# Reshaping a minibinder for a Brassicaceae zinc-binding domain protein

Our target was a reverse transcriptase zinc-binding domain-containing protein from Brassicaceae, possibly just one domain of it: MWTANYDRLPTRARLAAWGMAISPLCPFCSNYEESRDHLFLGCEYSKEVWGGVFARCHPPSHTFTNWAELLSWIRGAPPKLILLRKLATQSTVYHLWKQRNNLIHNQTSVPAATVFHAIDKEIRNIISTRRHRKHFDKLMILWLR

Our starting point was a helical minibinder of 68 residues: NKVKKLKAKYKKEAKKIKKKAREEGNEDADEELFQAFMDFMEKAAANGGGSDEDHDLMKEAWLEVLED

Predicted complex (target, then binder):
């Protein structure tokens, strides 16, 4: 069985550990190493984006610092909210990684609010186009409250 | 084209992860599924996945995996 051994995200901390001559620091804040947990959850920029997302998905009682806590939050939702938390999480991770790459490769910086607006637009579009599907008909009410 | 090929590969991998999780329980499945999606996302970006069509393909793929 052929398994590609590239299923791990190439963060700066990982690339630096492999001996590449690059800064291991997070491109958003430059205060901490860019690890998966920091880039997506610990960085103040990412926390600001998540703040908007969490407000739409019944926010957690305290902030997360690692993936296990995020995944537990998703799984701990009432059944009506699990799908929404999954949609929002995948959209947020996609847009944060896209923005991280945009900053590194194009030196283009945008406010966290701009990233949240892109996520909001994406989630509303997904829900709207699927309003007749099982479990999607009530998600817009939950997202827009 | 390259993003379509990557989509098929991602969906096949996600199916395998879900099948294994059903056989063993699903405590680790969400993390593995998330990692598979991030790998797909990274590779699509490396292959010029910036068009609206490529974005739609990636979104459809993860929605199908999510809804399955």
């Amino acid at each position: 069985m052929w398994t590609a051994n590239y299923d791990r995200l190439p963060t700066r901390a990982r690339l630096a550990a492999w001996g590449m001559a690059i800064s291991p620091l997070c491109p958003f804040c430059s205060n901490y190493e860019e690890s998966r947990d920091h880039l997506f959850l610990g960085c103040e920029y990412s926390k600001e984006v998540w703040g908007g997302v969490f407000a739409r998905c019944h926010p957690p009682s305290h902030t997360f610092t690692n993936w296990a806590e995020l995944l537990s939050w998703i799984r701990g939702a009432p059944p009506k909210l699990i799908l929404l938390r999954k949609l929002a999480t995948q959209s947020t991770v996609y847009h944060l990684w896209k923005q991280r790459n945009n900053l590194i490769h194009n030196q283009t910086s945008v406010p966290a609010a701009t990233v949240f607006h892109a996520i909001d637009k994406e989630i509303r579009n997904i829900i709207s186009t699927r309003r007749h599907r099982k479990h999607f008909d009530k998600l817009m009410i939950l997202w827009l409250r | 084209n390259k993003v379509k090929k990557l989509k098929a590969k991602y969906k096949k991998e996600a199916k395998k992860i879900k099948k294994k999780a059903r056989e063993e329980g699903n405590e680790d499945a969400d993390e593995e599924l998330f990692q598979a999606f991030m790998d797909f996302m990274e590779k699509a970006a490396a292959n010029g996945g910036g068009s609206d069509e490529d974005h739609d393909l990636m979104k459809e793929a993860w929605l199908e995996v999510l809804e399955d």

Let's look at the site. The binder's second and third helices lay across a hydrophobic patch that included the target's Trp67, Val93, Tyr94 and Trp97. Around it stood charged target residues, among them Arg36, Glu122, Arg130 and Arg133. Every structure and binding effect you'll hear about was a model's prediction, presumably a reasonable guess, but never measured.

## His55 to Arg

We began on the binder's third helix, where His55 packed against the target's Tyr94 and hydrogen-bonded to it and to Glu122. As a result of replacing it with Arg, predicted affinity rose, and this candidate became the current lead. Arg kept the Tyr94 packing and formed a salt bridge with Glu122. A full positive charge probably suited that carboxylate better than a mostly neutral His.

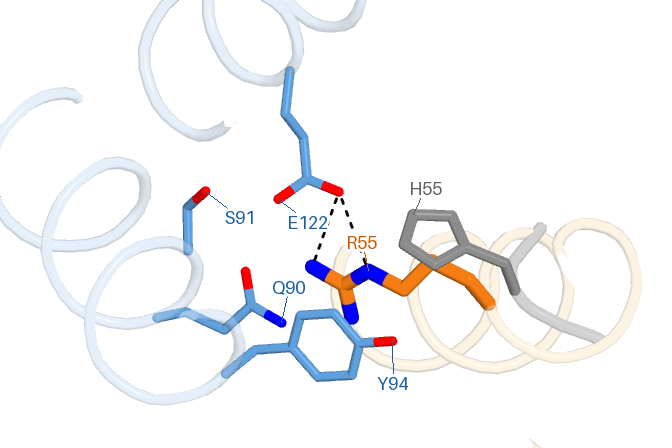
His55 to Arg beside Tyr94 and Glu122, with the old side chain gray, the new one orange and target residues blue. Each close-up shows one of several predicted models, with close polar atoms joined by dashes; only those that persist from model to model count as bonds in the text.

## Glu31 to Leu

On the second helix, Glu31 formed a salt bridge with the target's Arg36 and leaned on Tyr6, Trp67 and Leu71. With Leu there, predicted binding fell far below the current lead's. The model could not place the binder reliably. Leu offered a greasy surface but nothing for Arg36, so the charge probably mattered.

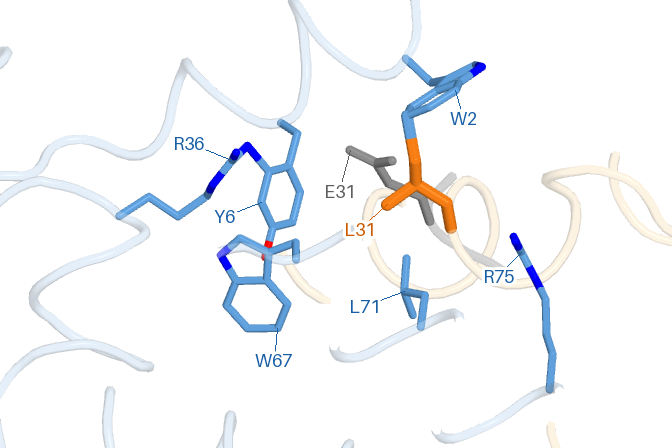
Glu31 to Leu near the target's Tyr6, Arg36, Trp67 and Leu71.

## Glu67 to Pro

Near the binder's C-terminus, Glu67 paired with the target's Arg130 and Arg133 and touched Phe136. Following its replacement with Pro, the complex showed badly impaired binding in the prediction. No trustworthy arrangement emerged. Pro removed the charge and a backbone hydrogen-bond donor, and either loss could have contributed.

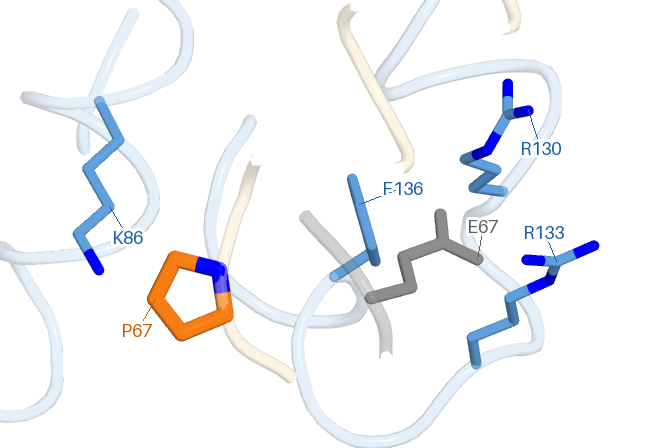
Glu67 to Pro, laid onto the earlier design's pose, near the target's Arg130, Arg133 and Phe136.

## Glu31 to Pro and Glu32 to Ile

This candidate changed Glu31, the partner of the target's Arg36, together with Glu32, which hydrogen-bonded to and packed on the target's Tyr6. The pair was likely a major setback for predicted binding. The docking became uncertain. Proline can disrupt a helix, and neither newcomer had a polar group to offer, but we couldn't apportion the blame.

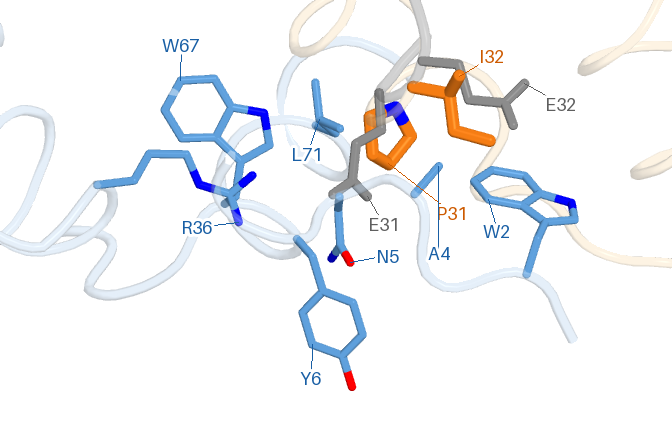
Glu31 to Pro and Glu32 to Ile near the target's Tyr6, Arg36 and Trp67.

## Asp28 to Glu and Asp30 to Ser

Asp28 rested against the target's Met1, while Asp30 made salt bridges with its Arg75 and Lys86. The replacements left the design a much weaker binder by prediction, with no dependable pose. Losing the charge at position 30 was a plausible cause, though the longer side chain at 28 was never tested alone.

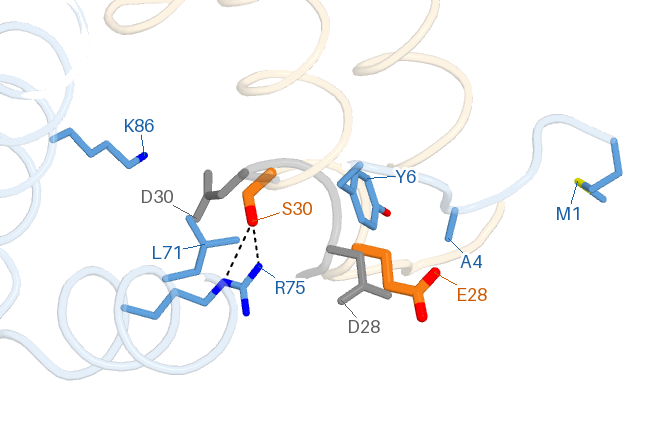
Asp28 to Glu and Asp30 to Ser near the target's Met1, Arg75 and Lys86.

## Phe34 to Tyr and Leu66 to Phe

Phe34 nestled among the target's Trp67, Leu71, Ile74, Thr89 and Gln90, and Leu66 lay against its Leu83, Lys86 and Leu87. With both replaced, much of the predicted affinity was lost. The model settled on no convincing complex. A buried hydroxyl at 34 or extra bulk at 66 might have been responsible.

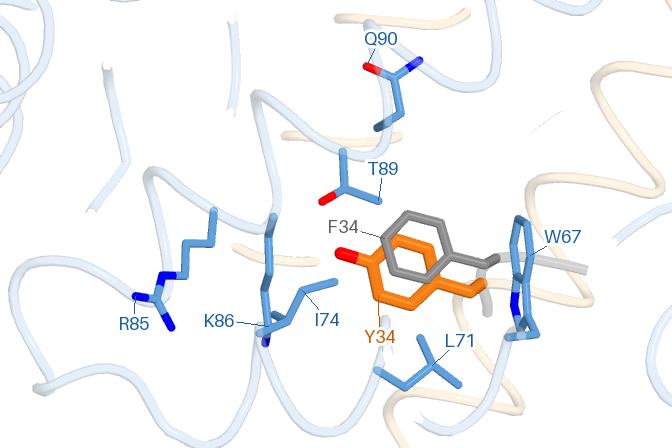
Phe34 to Tyr among the target's Trp67, Leu71, Ile74, Thr89 and Gln90.

## Phe37 to Tyr and Glu42 to Arg

Here Phe37 packed on the target's Gln90, and Glu42 on its Pro10. With Tyr and Arg on the binder, computed binding was sharply down against the current lead. The binder's placement was unreliable. Reversing a charge beside an arginine-rich target may have hurt, as may the added hydroxyl, but the old contacts didn't tell us which.

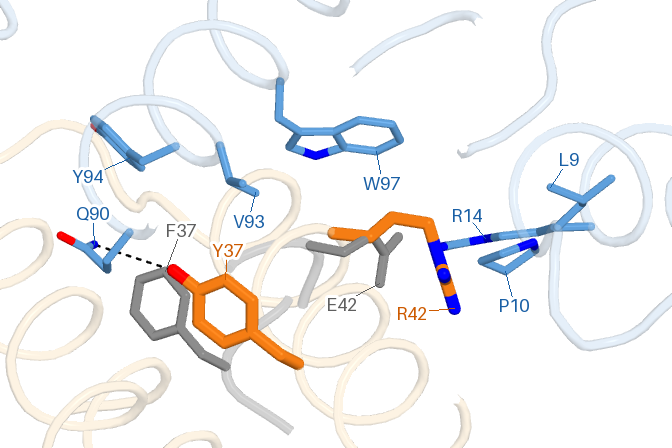
Phe37 to Tyr and Glu42 to Arg near the target's Pro10, Arg14, Gln90 and Tyr94.

## Arg55 to Leu

Back at position 55, Arg packed on the target's Tyr94 and paired with its Glu122. Following the change to Leu, the complex showed impaired predicted binding. Leu touched the target's Tyr94 and Lys98, but the pose shifted. Although the binder's Lys59 took over pairing with Glu122, its Glu31 lost the bridge to Arg36. Taken with the His result, this suggested that position 55 benefited from a positive charge as well as packing.

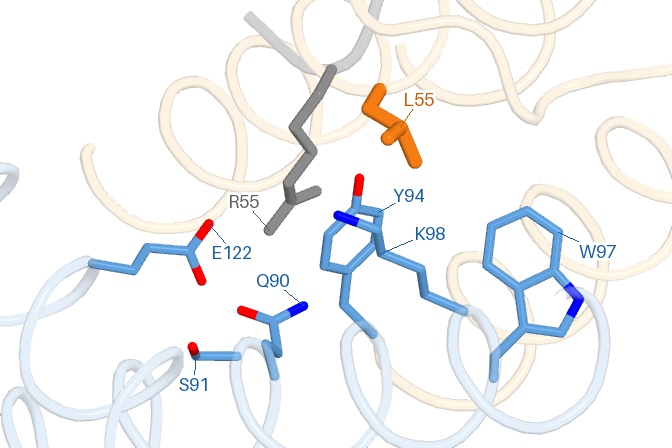
Arg55 to Leu near the target's Tyr94, Lys98 and Glu122.

## Glu13 to Arg and Lys43 to Ala

Neither Glu13, on the first helix, nor Lys43, on the second, touched the target consistently. Replacing them was likely an improvement, the model said, and this candidate became the current lead, with Arg55 retained.

Arg13 sat near the target's like-charged Arg8, and Ala43 made no lasting contact, so their own contacts didn't explain the gain. Elsewhere, the binder's Glu42 reached Leu9, Arg55 hydrogen-bonded to Gln90, and Glu60 paired with Arg130, while Leu66 left Leu87. The effect may have been indirect, and neither replacement could claim it alone.

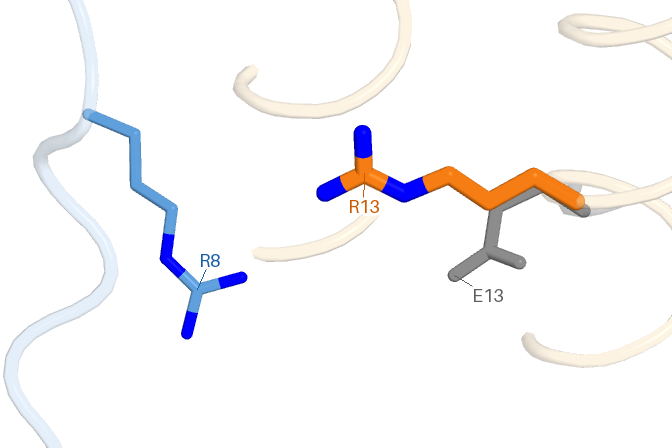
Glu13 to Arg beside the target's Arg8.

## Ala45 to Leu

Ala45 only grazed the target's Asn101. Leu left the design about as good a binder in the prediction, and we kept the current lead. The larger side chain reached the target's Tyr94 and Lys98, but the binder's Arg55 lost its hydrogen bond to Gln90. Gains and losses perhaps cancelled.

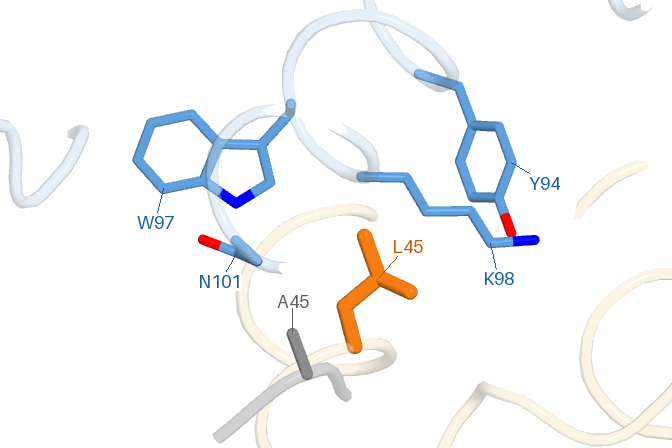
Ala45 to Leu near the target's Tyr94, Lys98 and Asn101.

## Glu67 to Asp

Glu67 still bridged to the target's Arg130 and Arg133. As a result of shortening it to Asp, predicted affinity dropped steeply, and no credible pose was found. The charge was preserved, so charge alone seemed insufficient. Asp has less reach than Glu and, like Pro, is less comfortable in a helix.

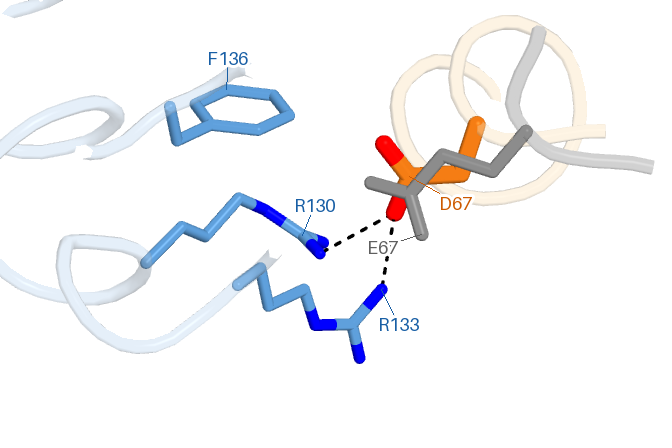
Glu67 to Asp near the target's Arg130 and Arg133.

## Lys59 to Ile

Lys59 lay against the target's Glu122 and Ile126 and hydrogen-bonded to Asn125. With Ile on the binder, predicted binding went up, giving us a new current lead. Ile kept the packing without the hydrogen bond. The binder's Glu60 gained a bridge to Arg133, while its Glu67 lost the one to Arg130. A compact hydrophobe plausibly suited the target's Ile126, with Arg55 already serving Glu122.

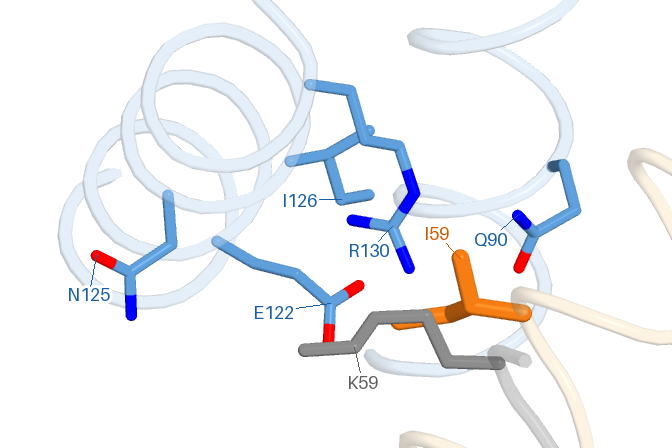
Lys59 to Ile near the target's Glu122, Asn125 and Ile126.

## Gln35 to Glu and Trp62 to Met

Gln35 packed on the target's Tyr6 and Asp7 and hydrogen-bonded to Arg36. Trp62 covered its Lys86, Leu87 and Gln90. Following both replacements, the modelled complex showed severely impaired binding. Glu35 only brushed Tyr6 and Arg36, Met62 retained just Gln90, and the binder's Asp28 and Glu31 let go of Tyr6. Either replacement could have been costly.

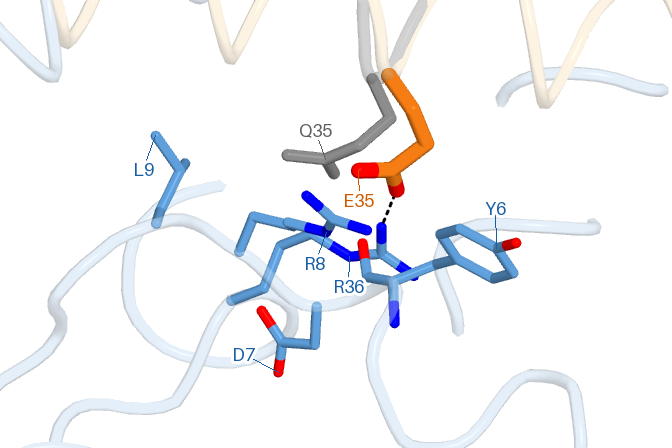
Gln35 to Glu near the target's Tyr6, Asp7 and Arg36.

## Gln35 to Glu

Now Gln35, with its contacts to the target's Tyr6, Asp7 and Arg36, was changed alone. This was likely a large setback for predicted binding. Glu did form a salt bridge with Arg36, yet it lost its packing, and the binder's Asp28 and Glu31 again left Tyr6. Another negative charge, near the target's Asp7 and the binder's own acids, may have unsettled this loop contact. Since this replacement sufficed for a large drop, the cost of Met62 remained unknown.

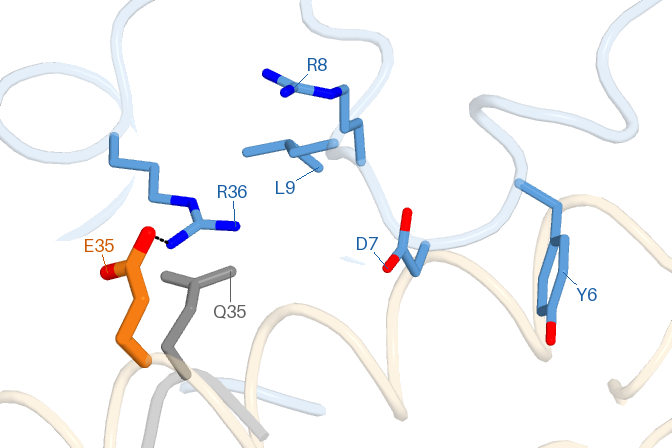
Gln35 to Glu on its own, beside the target's Tyr6, Asp7 and Arg36.

## Leu66 to Ala

By now, Leu66 packed only on the target's Lys86. Ala left the design a roughly equal binder by prediction, so the current lead stood. Ala scarcely reached Lys86, while the binder's Leu63 picked up Phe136 and its Glu60 lost Arg133. The leucine apparently contributed little at this stage.

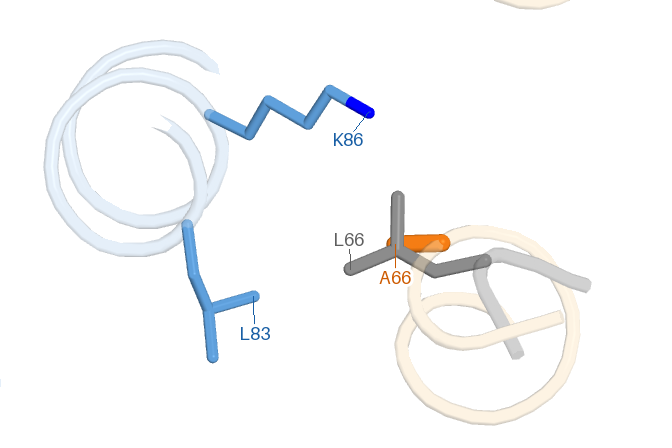
Leu66 to Ala near the target's Leu83 and Lys86.

## Ala8 to Leu

Ala8, on the binder's first helix, had no regular contact with the target. With Leu there, predicted affinity was neither gained nor lost, and the current lead stayed. Leu made no steady contact either, probably being too far from the site.

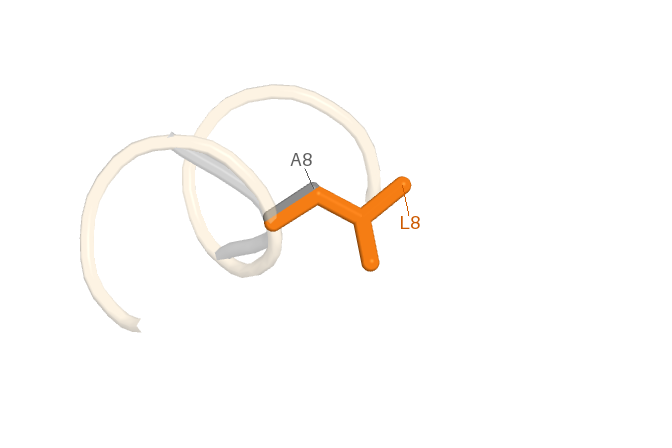
Ala8 to Leu, with no target residue close enough to be drawn.

## What this target wanted

The best design carried Glu13 to Arg, Lys43 to Ala, His55 to Arg and Lys59 to Ile. It had a confidently modelled interface and was predicted to bind far better than the start.

Here is its sequence: NKVKKLKAKYKKRAKKIKKKAREEGNEDADEELFQAFMDFMEAAAANGGGSDEDRDLMIEAWLEVLED

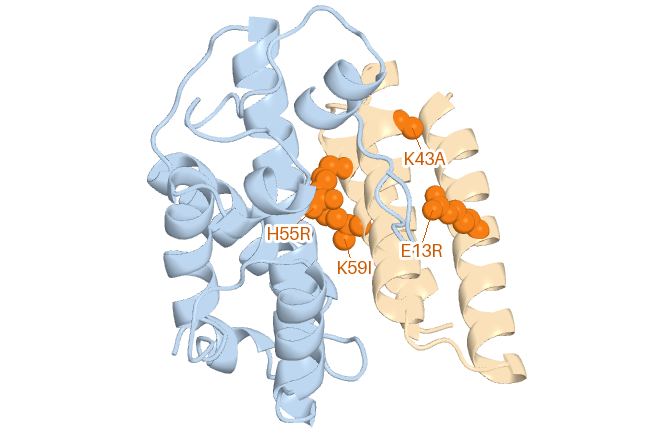
The final complex, with the target pale blue, the binder pale orange and side chains that differ from the start as orange spheres.

So what should you take away? The predictions favored a hydrophobic center, with the binder's Phe34, Phe37, Met38, Met41, Met58 and Trp62 covering the target's surface around Trp67, Leu87, Gln90, Val93, Tyr94 and Trp97, although none of those binder residues was tested alone. Beside that center, they favored Arg at 55 for the target's Glu122 and hydrophobic Ile at 59 for its Ile126.

Around the rim, the best design set acids against the target's arginines: Asp30 against Arg75, Glu31 against Arg36, and Glu60 against Arg130 and Arg133. The predictions favored neutral Gln at 35, which joined Asp28, Glu31 and Glu32 in holding the target's Tyr6. They also preferred Glu at 67 to Pro or Asp, though it was no longer a steady contact at the end.

They argued against trading the charge at 31 or 55 for Leu, adding an acid at 35, or putting proline in the contact helices. Extra bulk at 8 or 45 brought no predicted gain, and trimming 66 had no clear predicted cost.